Designing a minibinder for a YcxB-like protein

The starting design is a 63-residue helical minibinder that lies against the β-strands of its target, a YcxB-like protein domain-containing protein from Actinomycetota. All structures and binding effects described here are computed, not measured.

Target sequence: MLFVDGQSNERLVLDGAWFEKLHGGQSKTRVPASSFRSVTWQDIDRRVRLFSSEREQLVSVTLSFDGGPFVGFVAPAEKRPQLEAIVAGLEAARTTG

Starting design: NKDGEVDEEAVRDESIIYFAQNDINPKKPKQRKKGAKAFAKLIKDEMGASEEAIEAAVEKVFQ

The two are predicted to dock like this:
Amino acid sequence: MLFVDGQSNERLVLDGAWFEKLHGGQSKTRVPASSFRSVTWQDIDRRVRLFSSEREQLVSVTLSFDGGPFVGFVAPAEKRPQLEAIVAGLEAARTTG
Amino acid sequence: NKDGEVDEEAVRDESIIYFAQNDINPKKPKQRKKGAKAFAKLIKDEMGASEEAIEAAVEKVFQ
Repeated sequence: MLFVDGQSNERLVLDGAWFEKLHGGQSKTRVPASSFRSVTWQDIDRRVRLFSSEREQLVSVTLSFDGGPFVGFVAPAEKRPQLEAIVAGLEAARTTG
Repeated sequence: NKDGEVDEEAVRDESIIYFAQNDINPKKPKQRKKGAKAFAKLIKDEMGASEEAIEAAVEKVFQ
């Protein structure tokens, strides 16, 4: 099982054949990992508040799946390795599956 | 008076986050338009820009 915690009390989980996004501990989307279609990555360097000099580094990933769901996820940039591991698992499931 | 200059960098960053957190597919025109309108209403006062200017900037981000 692979997982990553992101912004706003969200988690992505890859557990065997299933991919899942949770919000507040509740499942928002659950799909077969083998239905994975594509991923887009976007780096974000934003102000913590609109008029702040403090900045934070985030990564956004968007995932598409055959048959429907579009799944977005935003996390601190230091979580990128965990996100990459999940995406690699999705890519492997699609190829074999 | 014209006061519709929008901080396009802030719109890019904030709209990407908003769309991702709400699972909005920016490649689907109806979803993008609805998402851009909701986003613009949410953030217009903080941005100091009109809803129309913010919506136009969002279209630039995702087109």

On the binder's first helix, D13, I16, I17 and A20 cover target Q42, I44, R46, L58, G72 and V74, while E9 and E14 form salt bridges with target R55 and R46. The following loop meets target K21, F70 and G72, and the second helix reaches target L50.

Each mutant is built on, and compared with, the best design so far, called the incumbent. Substitutions are always in the binder.

1. In the first helix, E14 pairs with target R46, and I16 rests on target Q42 and I44. Is E14->Q + I16->Q a favourable change for binding? Prediction: No, unfavourable. Both glutamines only graze the target. Losing either the charge pair or the nonpolar packing could be responsible.

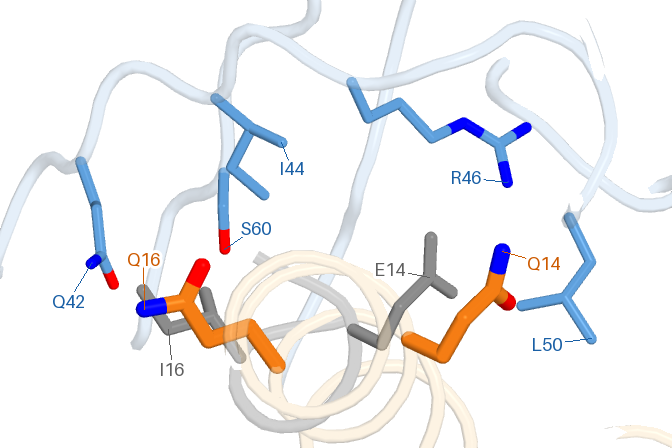
E14->Q + I16->Q, with old side chains in gray, new ones in orange, and target Q42, I44, R46 and L50 in blue. The close-ups each come from a single predicted structure, whose polar contacts are dashed; the text follows the consensus of the predictions, so the two can differ.

2. Binder loop residue I24 brushes target F70. Is the I24->L mutant worth pursuing? Prediction: No, it binds far worse. The mutant cannot be placed reliably on the target. So faint a contact does not explain this; perhaps isoleucine's β-branched shape supports the loop.

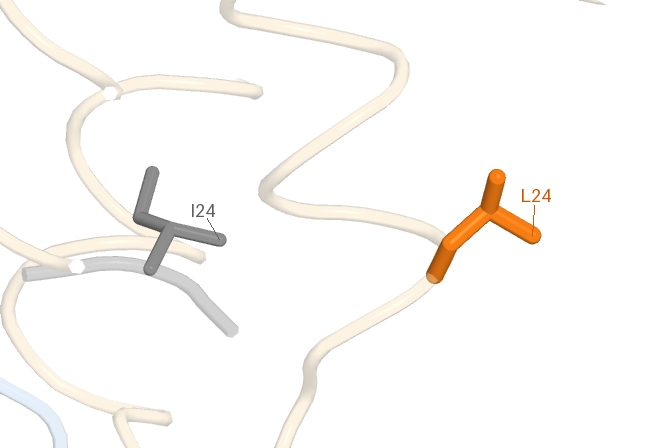
I24->L laid onto the incumbent's pose, with no target residue near enough to draw.

3. Binder loop residue D23 forms a salt bridge with target K21 and a hydrogen bond to the target's G72 backbone. Does the D23->E mutant hold on more tightly? Prediction: Seemingly not; its grip loosens greatly. No dependable bound arrangement emerges. Glutamate keeps the charge but adds a carbon, suggesting that these interactions need aspartate's shorter reach.

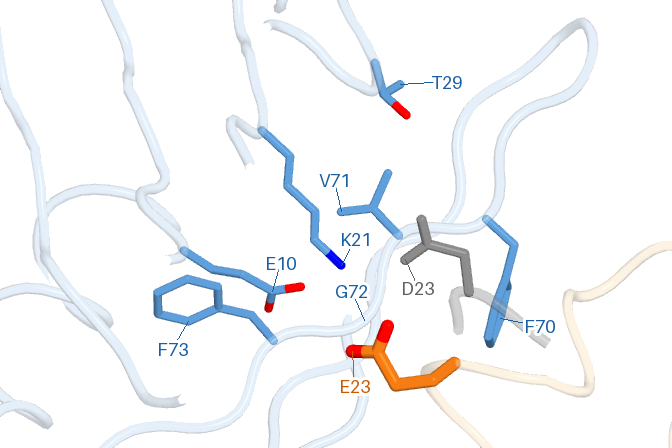
D23->E laid onto the incumbent's pose, near target K21, F70 and G72.

4. N25, in the same loop, lies against target F70. Does the binder bind better with N25->L? Prediction: No, worse. Leucine still meets the ring, but binder P26 loses its packing there. Asparagine may favour a loop shape that presents both residues.

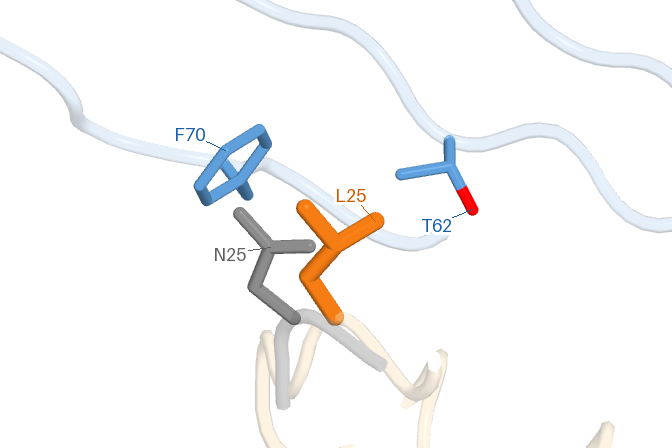
N25->L beside target T62 and F70.

5. Binder P26 rests on target F70, and E46 in the second helix rests on target L50. True or false: P26->E + E46->M weakens binding? Prediction: False; binding barely shifts. M46 keeps the L50 contact, and E26 only skims F70. Binder D23 now packs against that ring, possibly compensating. The incumbent stays.

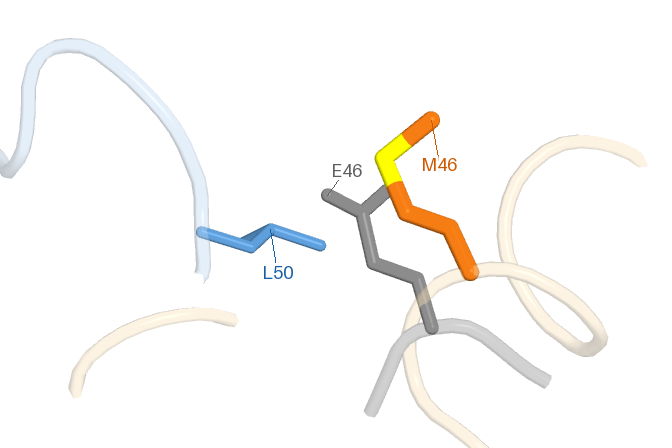
E46->M beside target L50.

6. Binder D23 links the loop to target K21 and G72. Would you call D23->R a favourable change? Prediction: No, highly unfavourable. The mutant's placement is uncertain. Arginine would bring positive charge toward a lysine, but since glutamate also fares badly, length probably matters here too.

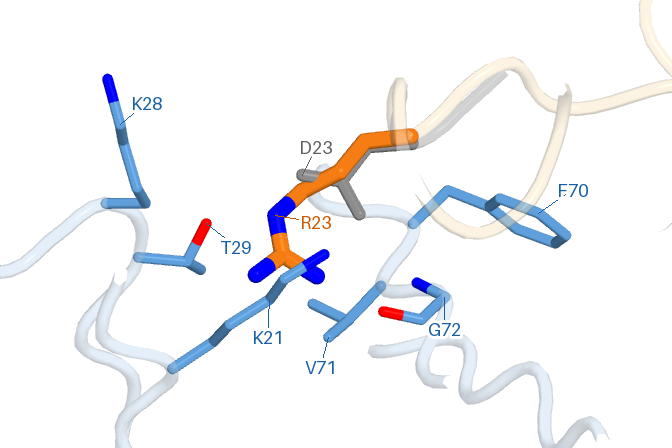
D23->R laid onto the incumbent's pose, near target K21, K28 and G72.

7. In the first helix, R12 grazes target D43, and I16 sits against target Q42 and I44. Is R12->Q + I16->E worth pursuing? Prediction: Not for binding, which is about unchanged. Q12 has no lasting contact, E16 packs against and hydrogen-bonds to target Q42, and binder Q21 gains packing with target V74. These gains may offset the lost I44 contact. Neither substitution is kept.

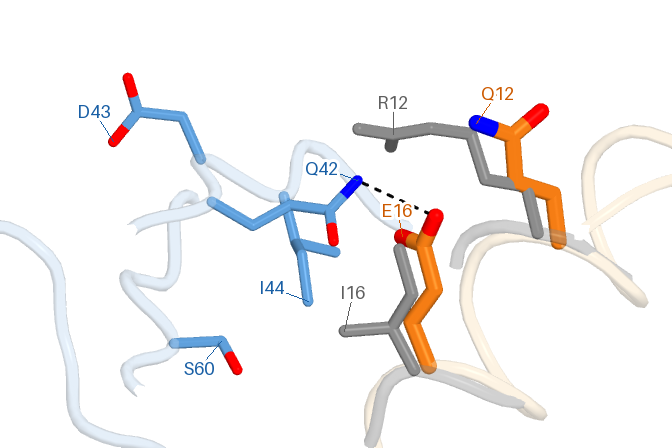
R12->Q + I16->E beside target Q42, D43 and I44.

8. Neither K27 in the binder's loop nor K60 in its third helix touches the target steadily. Does K27->R + K60->R give a tighter hold? Prediction: Seemingly yes. R27 lightly touches target T40 and F70, while R60 makes no steady contact. These contacts hardly explain the gain, and neither substitution can be credited alone. Both are carried forward in the new incumbent.

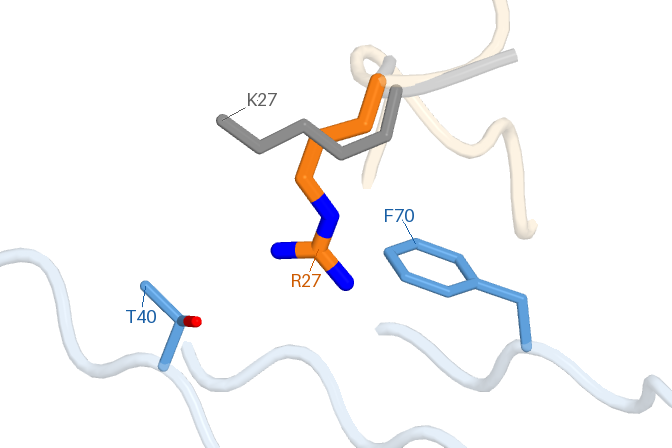
K27->R beside target T40 and F70.

9. A20 in the first helix sits on target G72, and I43 in the second meets target L50. Does the binder bind better with A20->G + I43->V? Prediction: No, far worse. G20 makes a backbone hydrogen bond to target K21, but both packing contacts disappear. The smaller residues may leave gaps, and glycine may also destabilize the helix.

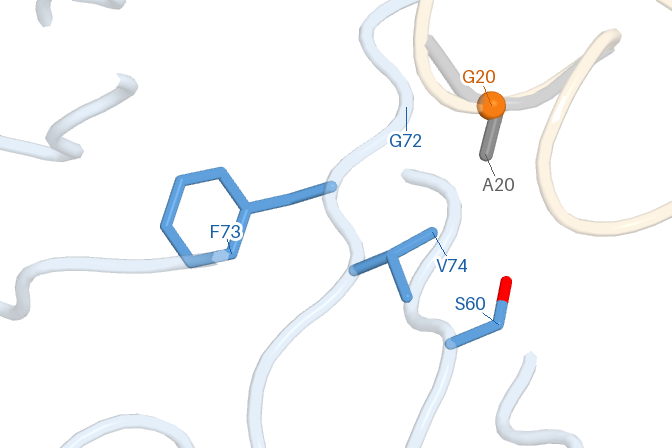
A20->G beside target S60, G72, F73 and V74.

10. In the first helix, Y18 has no steady target contact, while Q21 hydrogen-bonds to target S8 and, through its backbone, to target K28. True or false: Y18->F + Q21->S makes a weaker binder? Prediction: False; binding hardly moves. F18 stays out of the interface, and S21 keeps only the backbone bond, so the S8 bond appears dispensable. The incumbent stays.

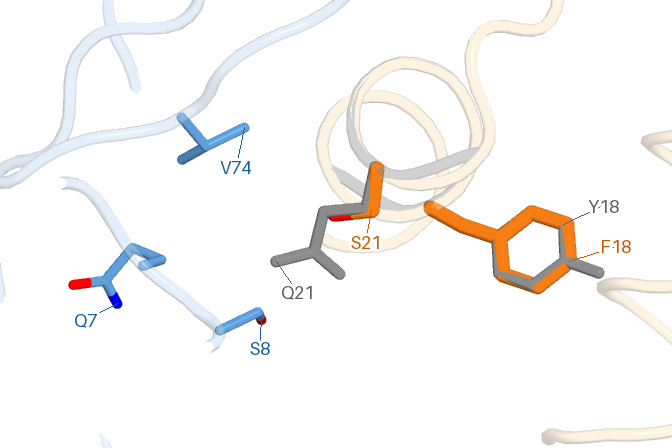
Y18->F + Q21->S near target Q7, S8 and V74.

11. Binder Q21 bonds to target S8 and K28, and binder R27 brushes target T40 and F70. Is Q21->E + R27->Y favourable for binding? Prediction: No, strongly unfavourable. E21 bonds to and packs against S8 but loses the K28 bond, and Y27 only grazes F70. The lost bond, the added negative charge or the missing arginine could each contribute.

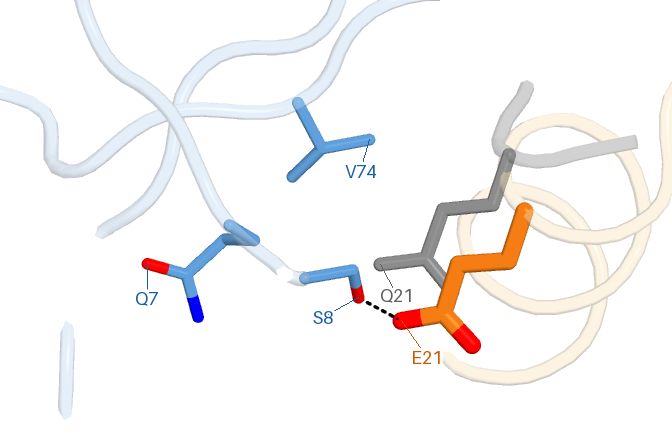
Q21->E beside target Q7, S8 and V74.

12. I17, in the first helix, nestles against target I44, R46 and V74. Is the I17->V mutant worth pursuing? Prediction: No, it binds worse. Valine keeps R46 and V74 but loses I44. Isoleucine's extra carbon probably lets it span this largely nonpolar patch.

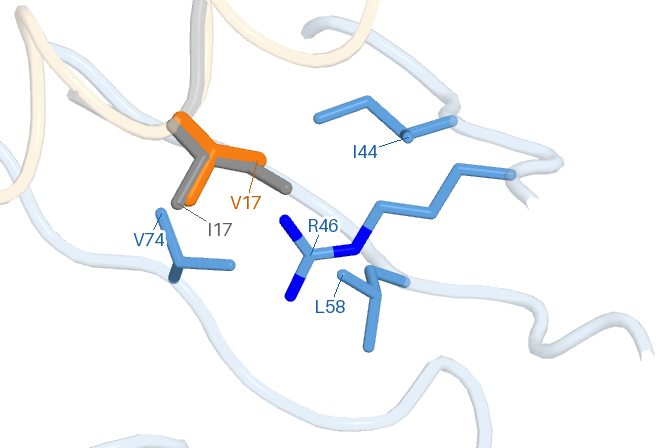
I17->V beside target I44, R46, L58 and V74.

13. Binder A20 sets its methyl group against target G72. Does the A20->M mutant hold the target more tightly? Prediction: Seemingly not; its grip loosens. Methionine reaches target T62, F70, G72, F73 and V74, and its backbone bonds to target K21. However, binder I16 loses its packing with target Q42, and binder I17 with target I44 and V74. The bulkier residue likely props the helix away from the strands.

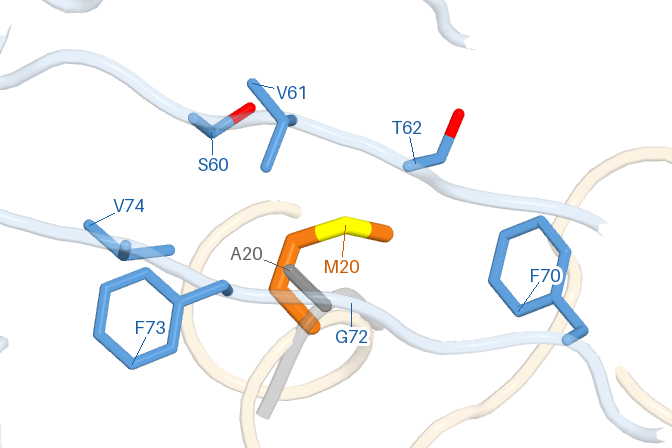
A20->M beside target T62, F70, G72, F73 and V74.

14. E46, in the binder's second helix, leans on target L50. Does the binder bind better with E46->K? Prediction: No, about the same. Lysine makes no steady contact and is not kept. Together with mutant 5, this suggests that the position contributes little.

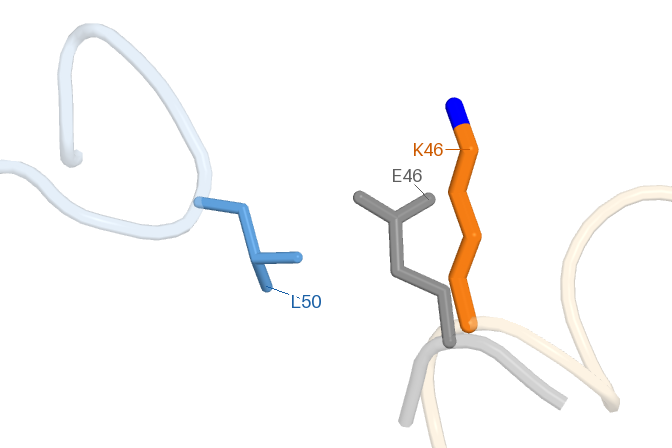
E46->K near target L50.

15. D13, in the first helix, lies against target I44 and R46. True or false: D13->N makes a weaker binder? Prediction: False, it becomes stronger. Asparagine keeps that packing and adds a hydrogen bond to the backbone of target D45. Its amide can donate a hydrogen bond, which a charged aspartate cannot, and this probably explains the gain. This mutant becomes the incumbent.

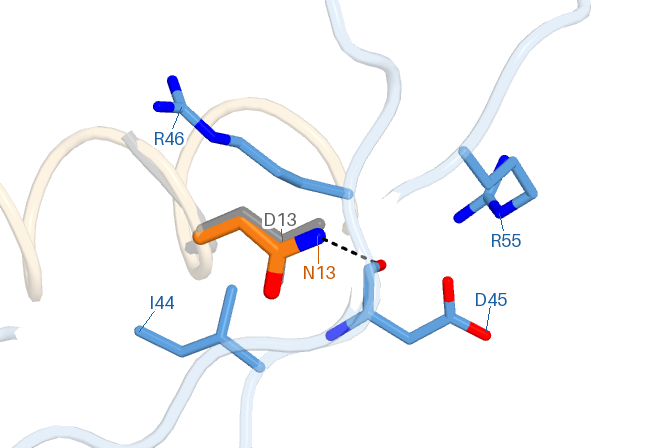
D13->N beside target I44, D45, R46 and R55.

16. Binder E14 forms a salt bridge with target R46 and now also rests on target L50. Would E14->W be a favourable change? Prediction: No, very unfavourable. Tryptophan loses both interactions and merely brushes R46. As in mutant 1, losing the charge pair is a likely cost, and the large ring may fit poorly.

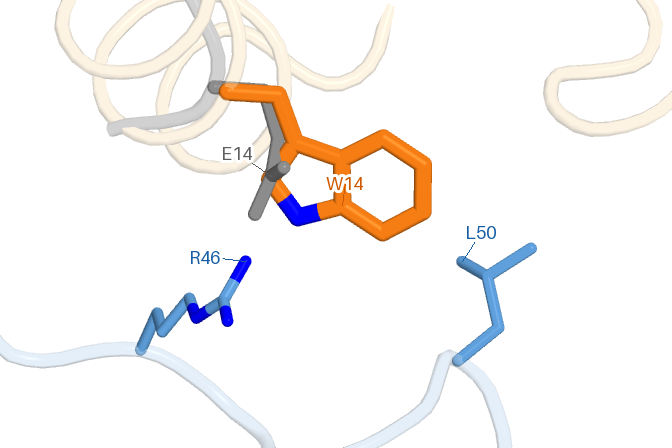
E14->W beside target R46 and L50.

The best design is mutant 15, carrying D13->N + K27->R + K60->R. It is predicted to bind far better than the starting design, and its interface is modelled with confidence.

Final design: NKDGEVDEEAVRNESIIYFAQNDINPRKPKQRKKGAKAFAKLIKDEMGASEEAIEAAVERVFQ

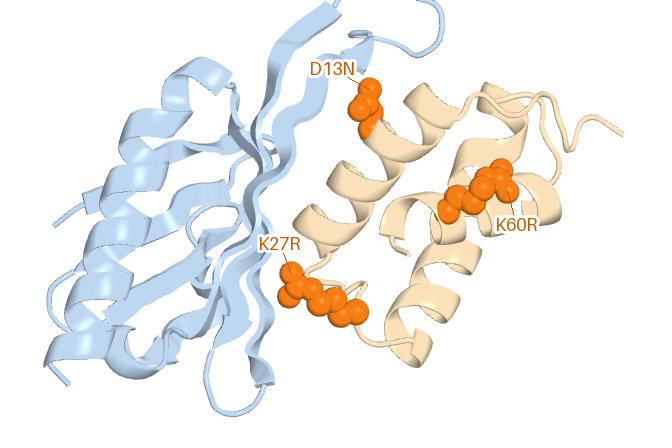
The final complex, with the target in pale blue, the binder in pale orange, and the side chains that differ from the start as orange spheres.

What does this target want from a binder? The predictions favour an interface carried by the first helix and the following loop. On the helix, they favour asparagine at 13 for the target's D45 backbone, glutamate at 14 for target R46, isoleucine at 17 to span target I44 and V74, and a small alanine at 20 over target G72. In the loop, they favour aspartate at 23, which in the final design engages target K21, K28 and G72, followed by isoleucine at 24 and asparagine at 25 near target F70. Arginines at binder positions 27 and 60 are supported only as a pair.

Binder position 46 appears permissive, and 12, 16, 18, 21 and 26 each tolerate a change in at least one combination. The predictions argue against removing the acid at 14, shortening 17, adding bulk at 20 or putting leucine at 25. Even conservative substitutions at 23 and 24 carry a large predicted cost.